# Side-chain replacements in a minibinder against a Halobacteriales phosphoesterase

Target phosphoesterase: MELALFGDSHIPSREPHIPDPFVSEIRTADHVIHTGDFDSKGALTDAQDLAPELTAVHGNMDPQIGLPTVATVECGGVEFVVTHGTGSRGGWTQRVADAVTEHATGDIAVGVAGHTHEITDTTHDGVRILNPGSVTGANPADRPTMMTVTAEDGDLEVTVHEL

Starting binder, 92 residues: NEEFIEVSQNYAANAQNMDEYDYLNFAQYIVKELGELSKEKFKEVFKISYKAIGDKELFLLFAIKMSEGFKKISPELGEKFLKAALEFLAQQ

Co-folded model of the target and the binder:
């Protein structure tokens, strides 16, 4: 299964739209994960229309539009635990790892988070944590980024896309 | 316009969960959308923000943090914004 991971869109508050190359990746994915901070209902609606299947969470800059603070989705034998990672930047890794530990039900779980606008692929206390950065390159990000993930039989392969 | 009000309300409603980058981005957004900032344009921002925040003490904290965001654009903007915010708050 192919997943598209993106977040920290900040549309239209900081950037006007998702870059066209990333729109193509999102449209063709089997499942789409958004890590939060759409900043508007319009941006959420556009992502829902674009994505074949969308799992999304509430970020600290989102309006109250019915998004959960944590979500899980299983693809290719991998359980993805999605949270924005709201809070201090210094505690981010531990908070995401804690969310994975709390919400995972299976043996193979991966954290997917945002908030920092920094591309991250790291392991903390045996928990793999992915952050696709900001899809629009919103400050403090240096450039627009996203991830695609191939998940199959409990294995995953991450590709970072940068503009 | 309607987008400006919605974006500004969303920033203000989330003020307690905003970091320094969020405050800077809101200050930059205000300058971009309103252009040269007068007392009257700041007052428009205050009306939207105070309604969304709903508390004098939280609005004061928001105004201080916004002034720090504006200072990064221009020190004069930061000082003007904070002075105008205190004048507005005194009338509430």

The site is formed by target loops carrying H10, P12, S13, R14, D39, S40, N60 to P63, N139 and P140. The binder meets it with helix 1, helix 2 and the loop between them, several of its side chains gathering around target M61. All structures and binding outcomes here are computed, and none is measured. Each variant is made from, and compared with, the parent sequence, meaning the best design up to that point.

## The surface around target M61 and R14

Y11F + M18F is predicted to impair binding severely. In the parent, binder Y11 rests on target S13 and M61, and binder M18 also lies against M61. The variant, which trades a hydroxyl away and a flexible chain for a rigid ring, has no reliable placement, and the two effects cannot be separated.

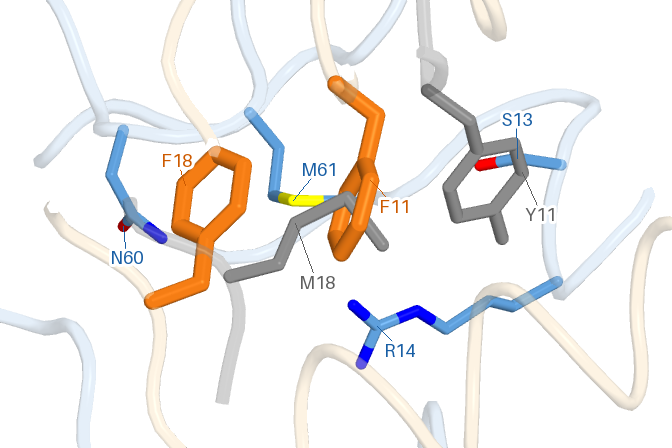
Y11F + M18F near target S13, R14, N60 and M61, with old side chains gray, new ones orange and target residues blue. Throughout, dashed lines are the polar contacts of just the one model drawn; the description keeps to bonds found in a majority of the models.

N14Y + M18L is expected to be a much weaker binder. Both original side chains touch target M61, and the modelled complex becomes uncertain without them. A bulky ring and a branched chain may fit poorly around that methionine.

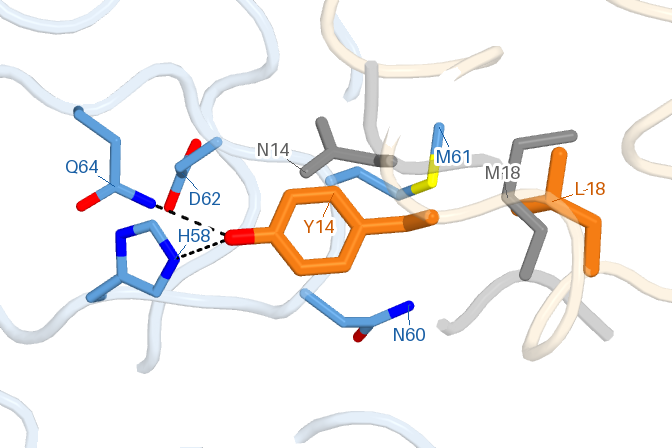
N14Y + M18L beside target H58, N60, M61, D62 and Q64.

N25Y, on helix 2, underperforms in silico. The tyrosine keeps the asparagine's contact with target R14 and adds N139, while binder Y29 reaches target S13. However, binder N17 and D22 lose their hydrogen bonds to target N60, and binder Y21 leaves target P140, losses that may outweigh the gains.

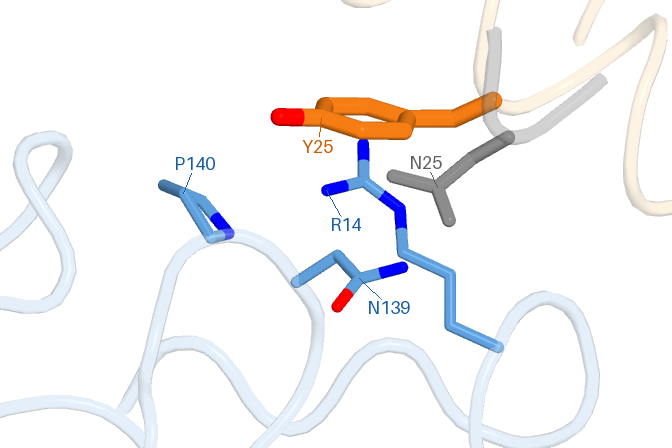
N25Y with target R14, N139 and P140.

Y21K + D22S is expected to reduce affinity sharply, and no dependable pose emerges. Binder Y21 lies on target P140 in the parent, while binder D22 forms a salt bridge with target R14, hydrogen-bonds to N60 and touches M61. Removing that negative charge while adding a positive one near the arginine is a plausible cause.

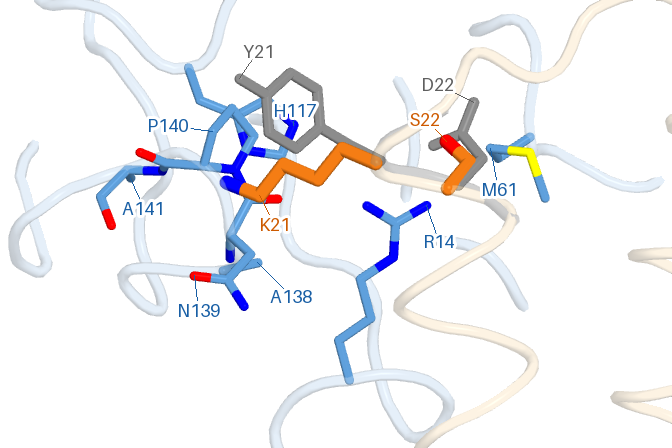
Y21K + D22S laid onto the parent's pose, near target R14, M61, N139 and P140.

N25W is predicted to improve binding and becomes the parent sequence. Where asparagine meets only target R14, the broad indole spans S13, R14 and N139. Binder Y21 again leaves target P140, but this time the N60 hydrogen bonds survive, and new ones form from binder Y11 to target D39 and from binder N14 to the target D62 backbone. Tryptophan seems to widen the interface while preserving the polar contacts that tyrosine disturbs.

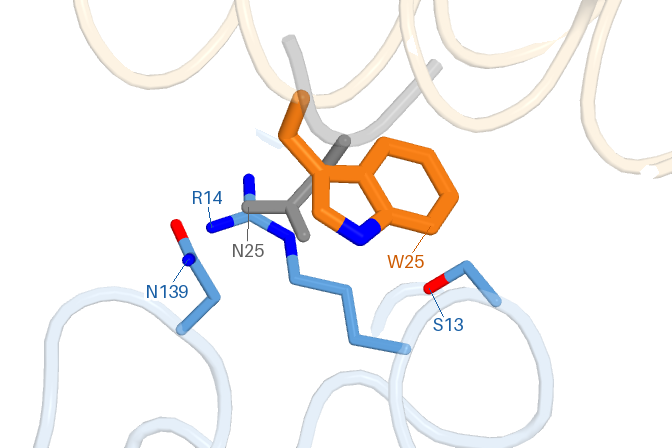
N25W with target S13, R14 and N139.

## Helix 1 and the connecting loop

M18Q underperforms by a wide margin in silico. The binder loop loses the methionine that leans on target M61, and the binder cannot be placed with confidence. Glutamine is similar in length, which suggests that the contact needs a nonpolar side chain.

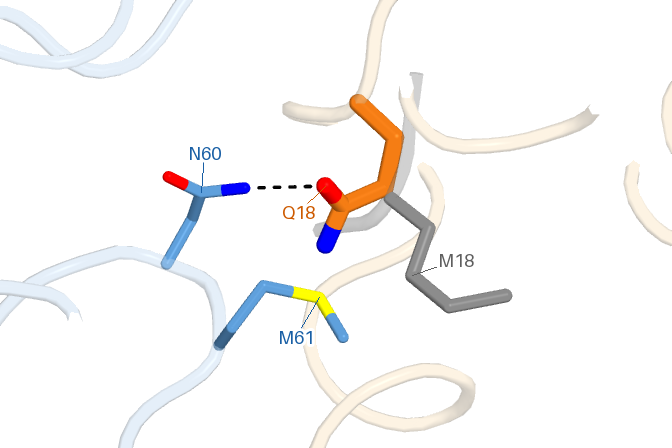
M18Q next to target N60 and M61.

With N14L, predicted binding is greatly impaired. Leucine still touches target M61 but cannot reproduce the asparagine's hydrogen bond to the D62 backbone. Binder N10 also loses its bond to the target M61 backbone, and binder E3 leaves target P12. Added packing by binder N17 on target N60 and binder Y21 on target P140 apparently cannot make up for a loosened helix 1.

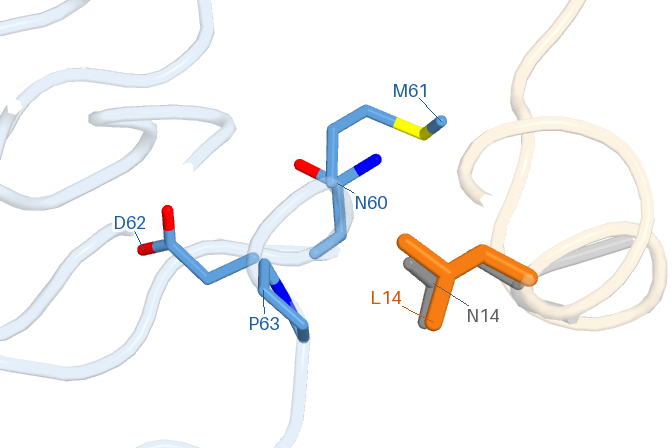
N14L beside target N60, M61, D62 and P63.

M18N is expected to reduce affinity greatly, and its position on the target is unresolved. Shorter than methionine and polar like glutamine, asparagine is probably another poor partner for target M61.

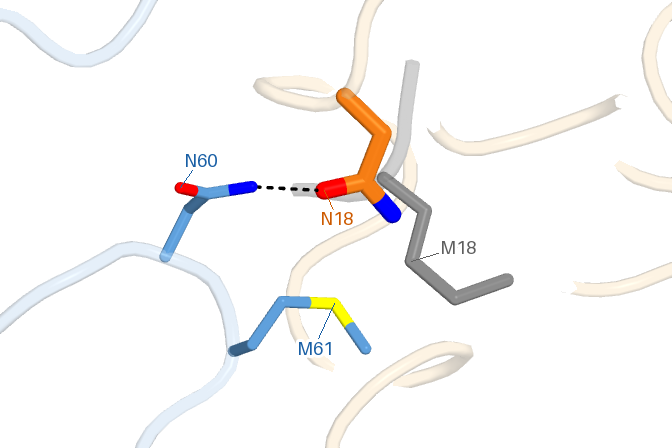
M18N next to target N60 and M61.

N10D is predicted to be a far weaker binder, with no trustworthy pose. Binder N10 hydrogen-bonds to the backbone of target D39 and M61. Aspartate has nearly the same shape but lacks the amide donor, and its charge may be repelled by target D39 and D62.

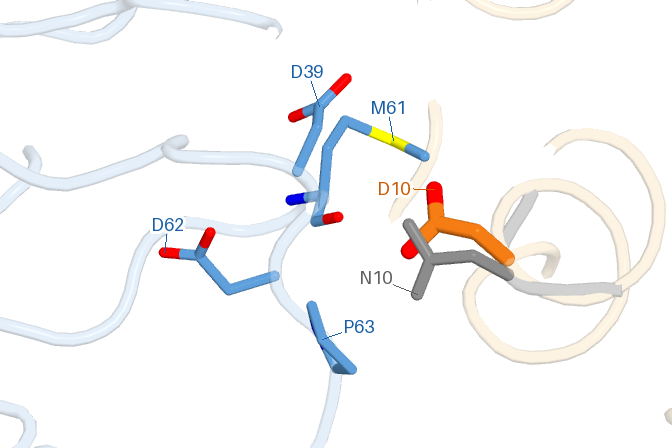
N10D laid onto the parent's pose, among target D39, M61, D62 and P63.

Y11Q + N14K is predicted to impair binding heavily. In the parent, binder Y11 covers target S13, R14 and M61 and hydrogen-bonds to R14 and D39, while binder N14 bonds to the target D62 backbone. No convincing complex is modelled once the ring and the short amide are gone, and either loss could be responsible.

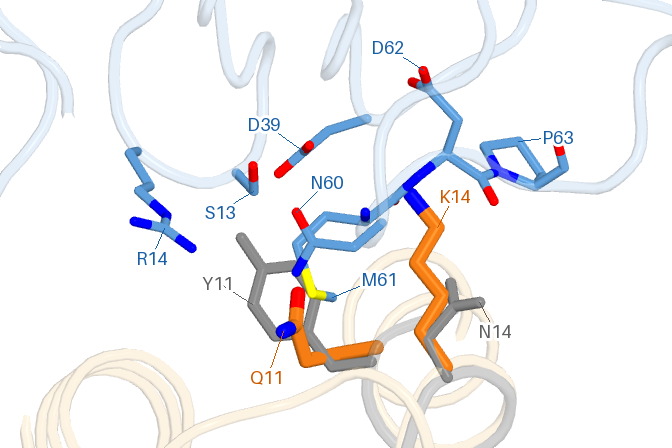
Y11Q + N14K laid onto the parent's pose, near target S13, R14, D39, M61 and D62.

## Helix 2 and the interface rim

E3N + W25F strongly underperforms in silico. Binder N3 keeps the glutamate's contact with target P12. Binder F25 retains target R14 and N139 but exchanges S13 for P140. Binder Y11 loses its hydrogen bond to target D39, and binder Y21 loses the contact with target R89 that it makes in the parent. The smaller ring may support Y11 less well, although a contribution from E3N cannot be excluded.

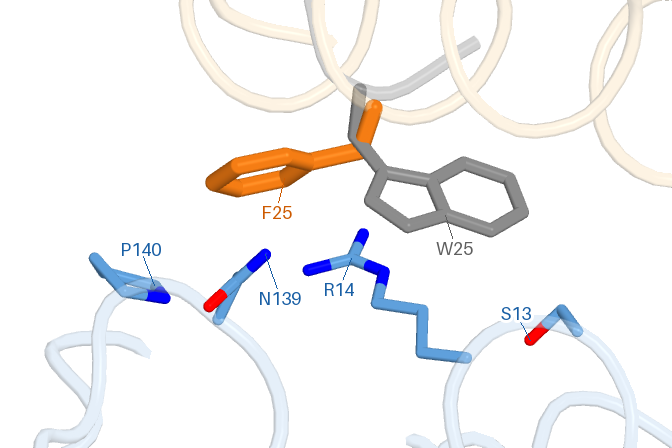
W25F with target S13, R14, N139 and P140.

D19G + Y21A is expected to enhance affinity, and both replacements join N25W in the parent sequence. Binder position 19 is marginal either way, grazing target H115 as aspartate and N60 as glycine. At binder position 21, tyrosine lies against target R89, whereas alanine sits on P140. A more flexible loop or less bulk might ease the seating of helix 2, but neither replacement is tested alone.

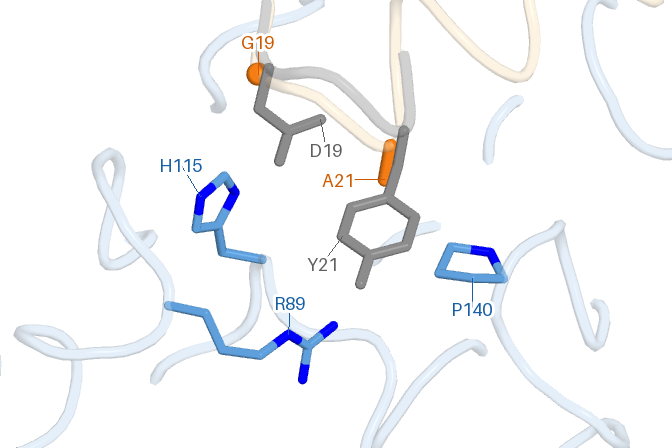
D19G + Y21A with target R89, H115 and P140.

## The central contacts and their flanks

Y11W + N14L is expected to bind far more weakly and yields no credible pose. It removes the hydroxyl linking binder Y11 to target R14 and D39, along with the bonds that binder N14 now makes to the target M61 and D62 backbone. N14L is already unfavorable alone, so the tryptophan's share is unclear.

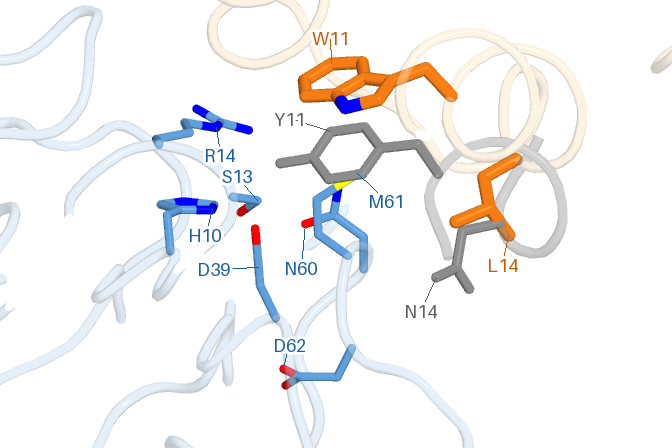
Y11W + N14L near target S13, R14, D39, M61 and D62.

For G19N + W25I, the prediction is a steep reduction in affinity and an uncertain binding mode. Binder G19 only brushes target N60, whereas binder W25 covers target S13, R14 and N139. Isoleucine probably cannot span that patch, though losing glycine could also constrain the loop.

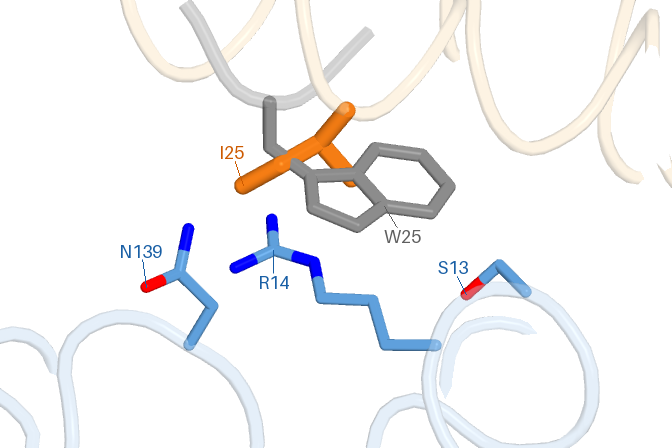
W25I with target S13, R14 and N139.

E3V + Y11W falls far short of the parent in silico and has no well-defined placement. Binder E3 makes only a peripheral contact with target P12, while binder Y11 is enclosed by target S13, R14, D39 and M61. A larger ring without the hydroxyl is the likelier problem, though it is never tested alone.

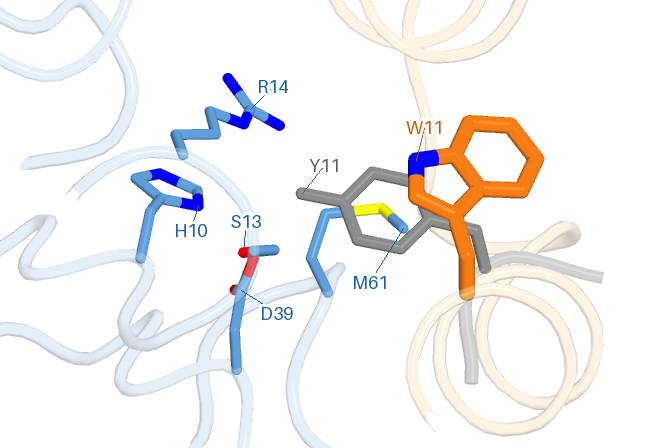
Y11W laid onto the parent's pose, among target H10, S13, R14, D39 and M61.

E6H is predicted to impair binding. Binder E6 just reaches target S40, the histidine holds no persistent contact, and binder E3 slips off target P12. These small changes at the rim do not clearly explain the result.

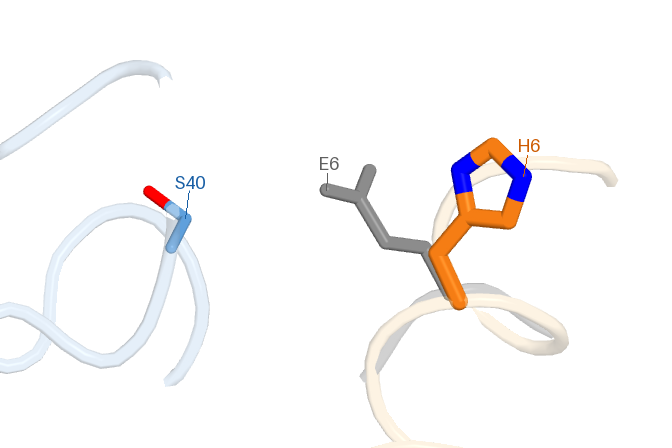
E6H near target S40.

## What the predictions favor at this site

The best design carries D19G + Y21A + N25W. It is expected to be a much stronger binder than the starting design, and its interface is modelled with confidence.

Final sequence: NEEFIEVSQNYAANAQNMGEADYLWFAQYIVKELGELSKEKFKEVFKISYKAIGDKELFLLFAIKMSEGFKKISPELGEKFLKAALEFLAQQ

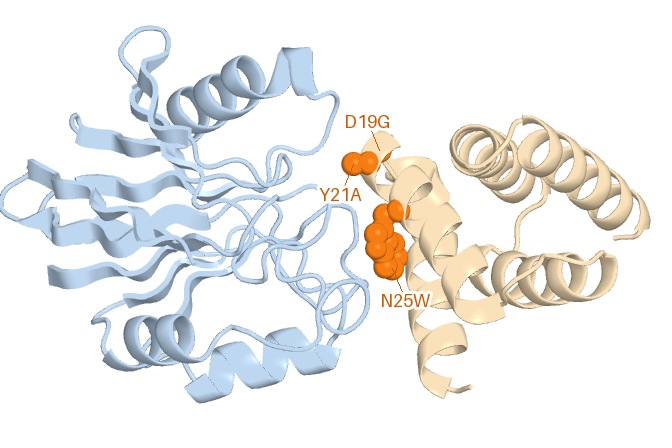
The final complex, with the target pale blue, the binder pale orange and the side chains that differ from the start as orange spheres.

The predictions favor a binder that surrounds target M61 with packing and well-placed hydrogen bonds. Neutral asparagines at binder positions 10 and 14 engage the backbone of target D39, M61 and D62, and tyrosine at 11 supplies both a ring for packing and a hydroxyl for target R14 and D39. Binder M18 provides a flexible, nonpolar contact with target M61. Binder D22 pairs with target R14 and, with the backbone of binder N17, holds target N60.

On helix 2, tryptophan is the preferred residue tested at 25, covering target S13, R14 and N139. Alanine at 21, against target P140, is favored in combination with glycine at 19.

The single replacements to avoid are aspartate at 10, leucine at 14, polar amides at 18, tyrosine at 25 and histidine at 6. Replacing Y11 or D22, or putting phenylalanine or isoleucine at 25, also looks unfavorable, though that evidence comes only from paired replacements.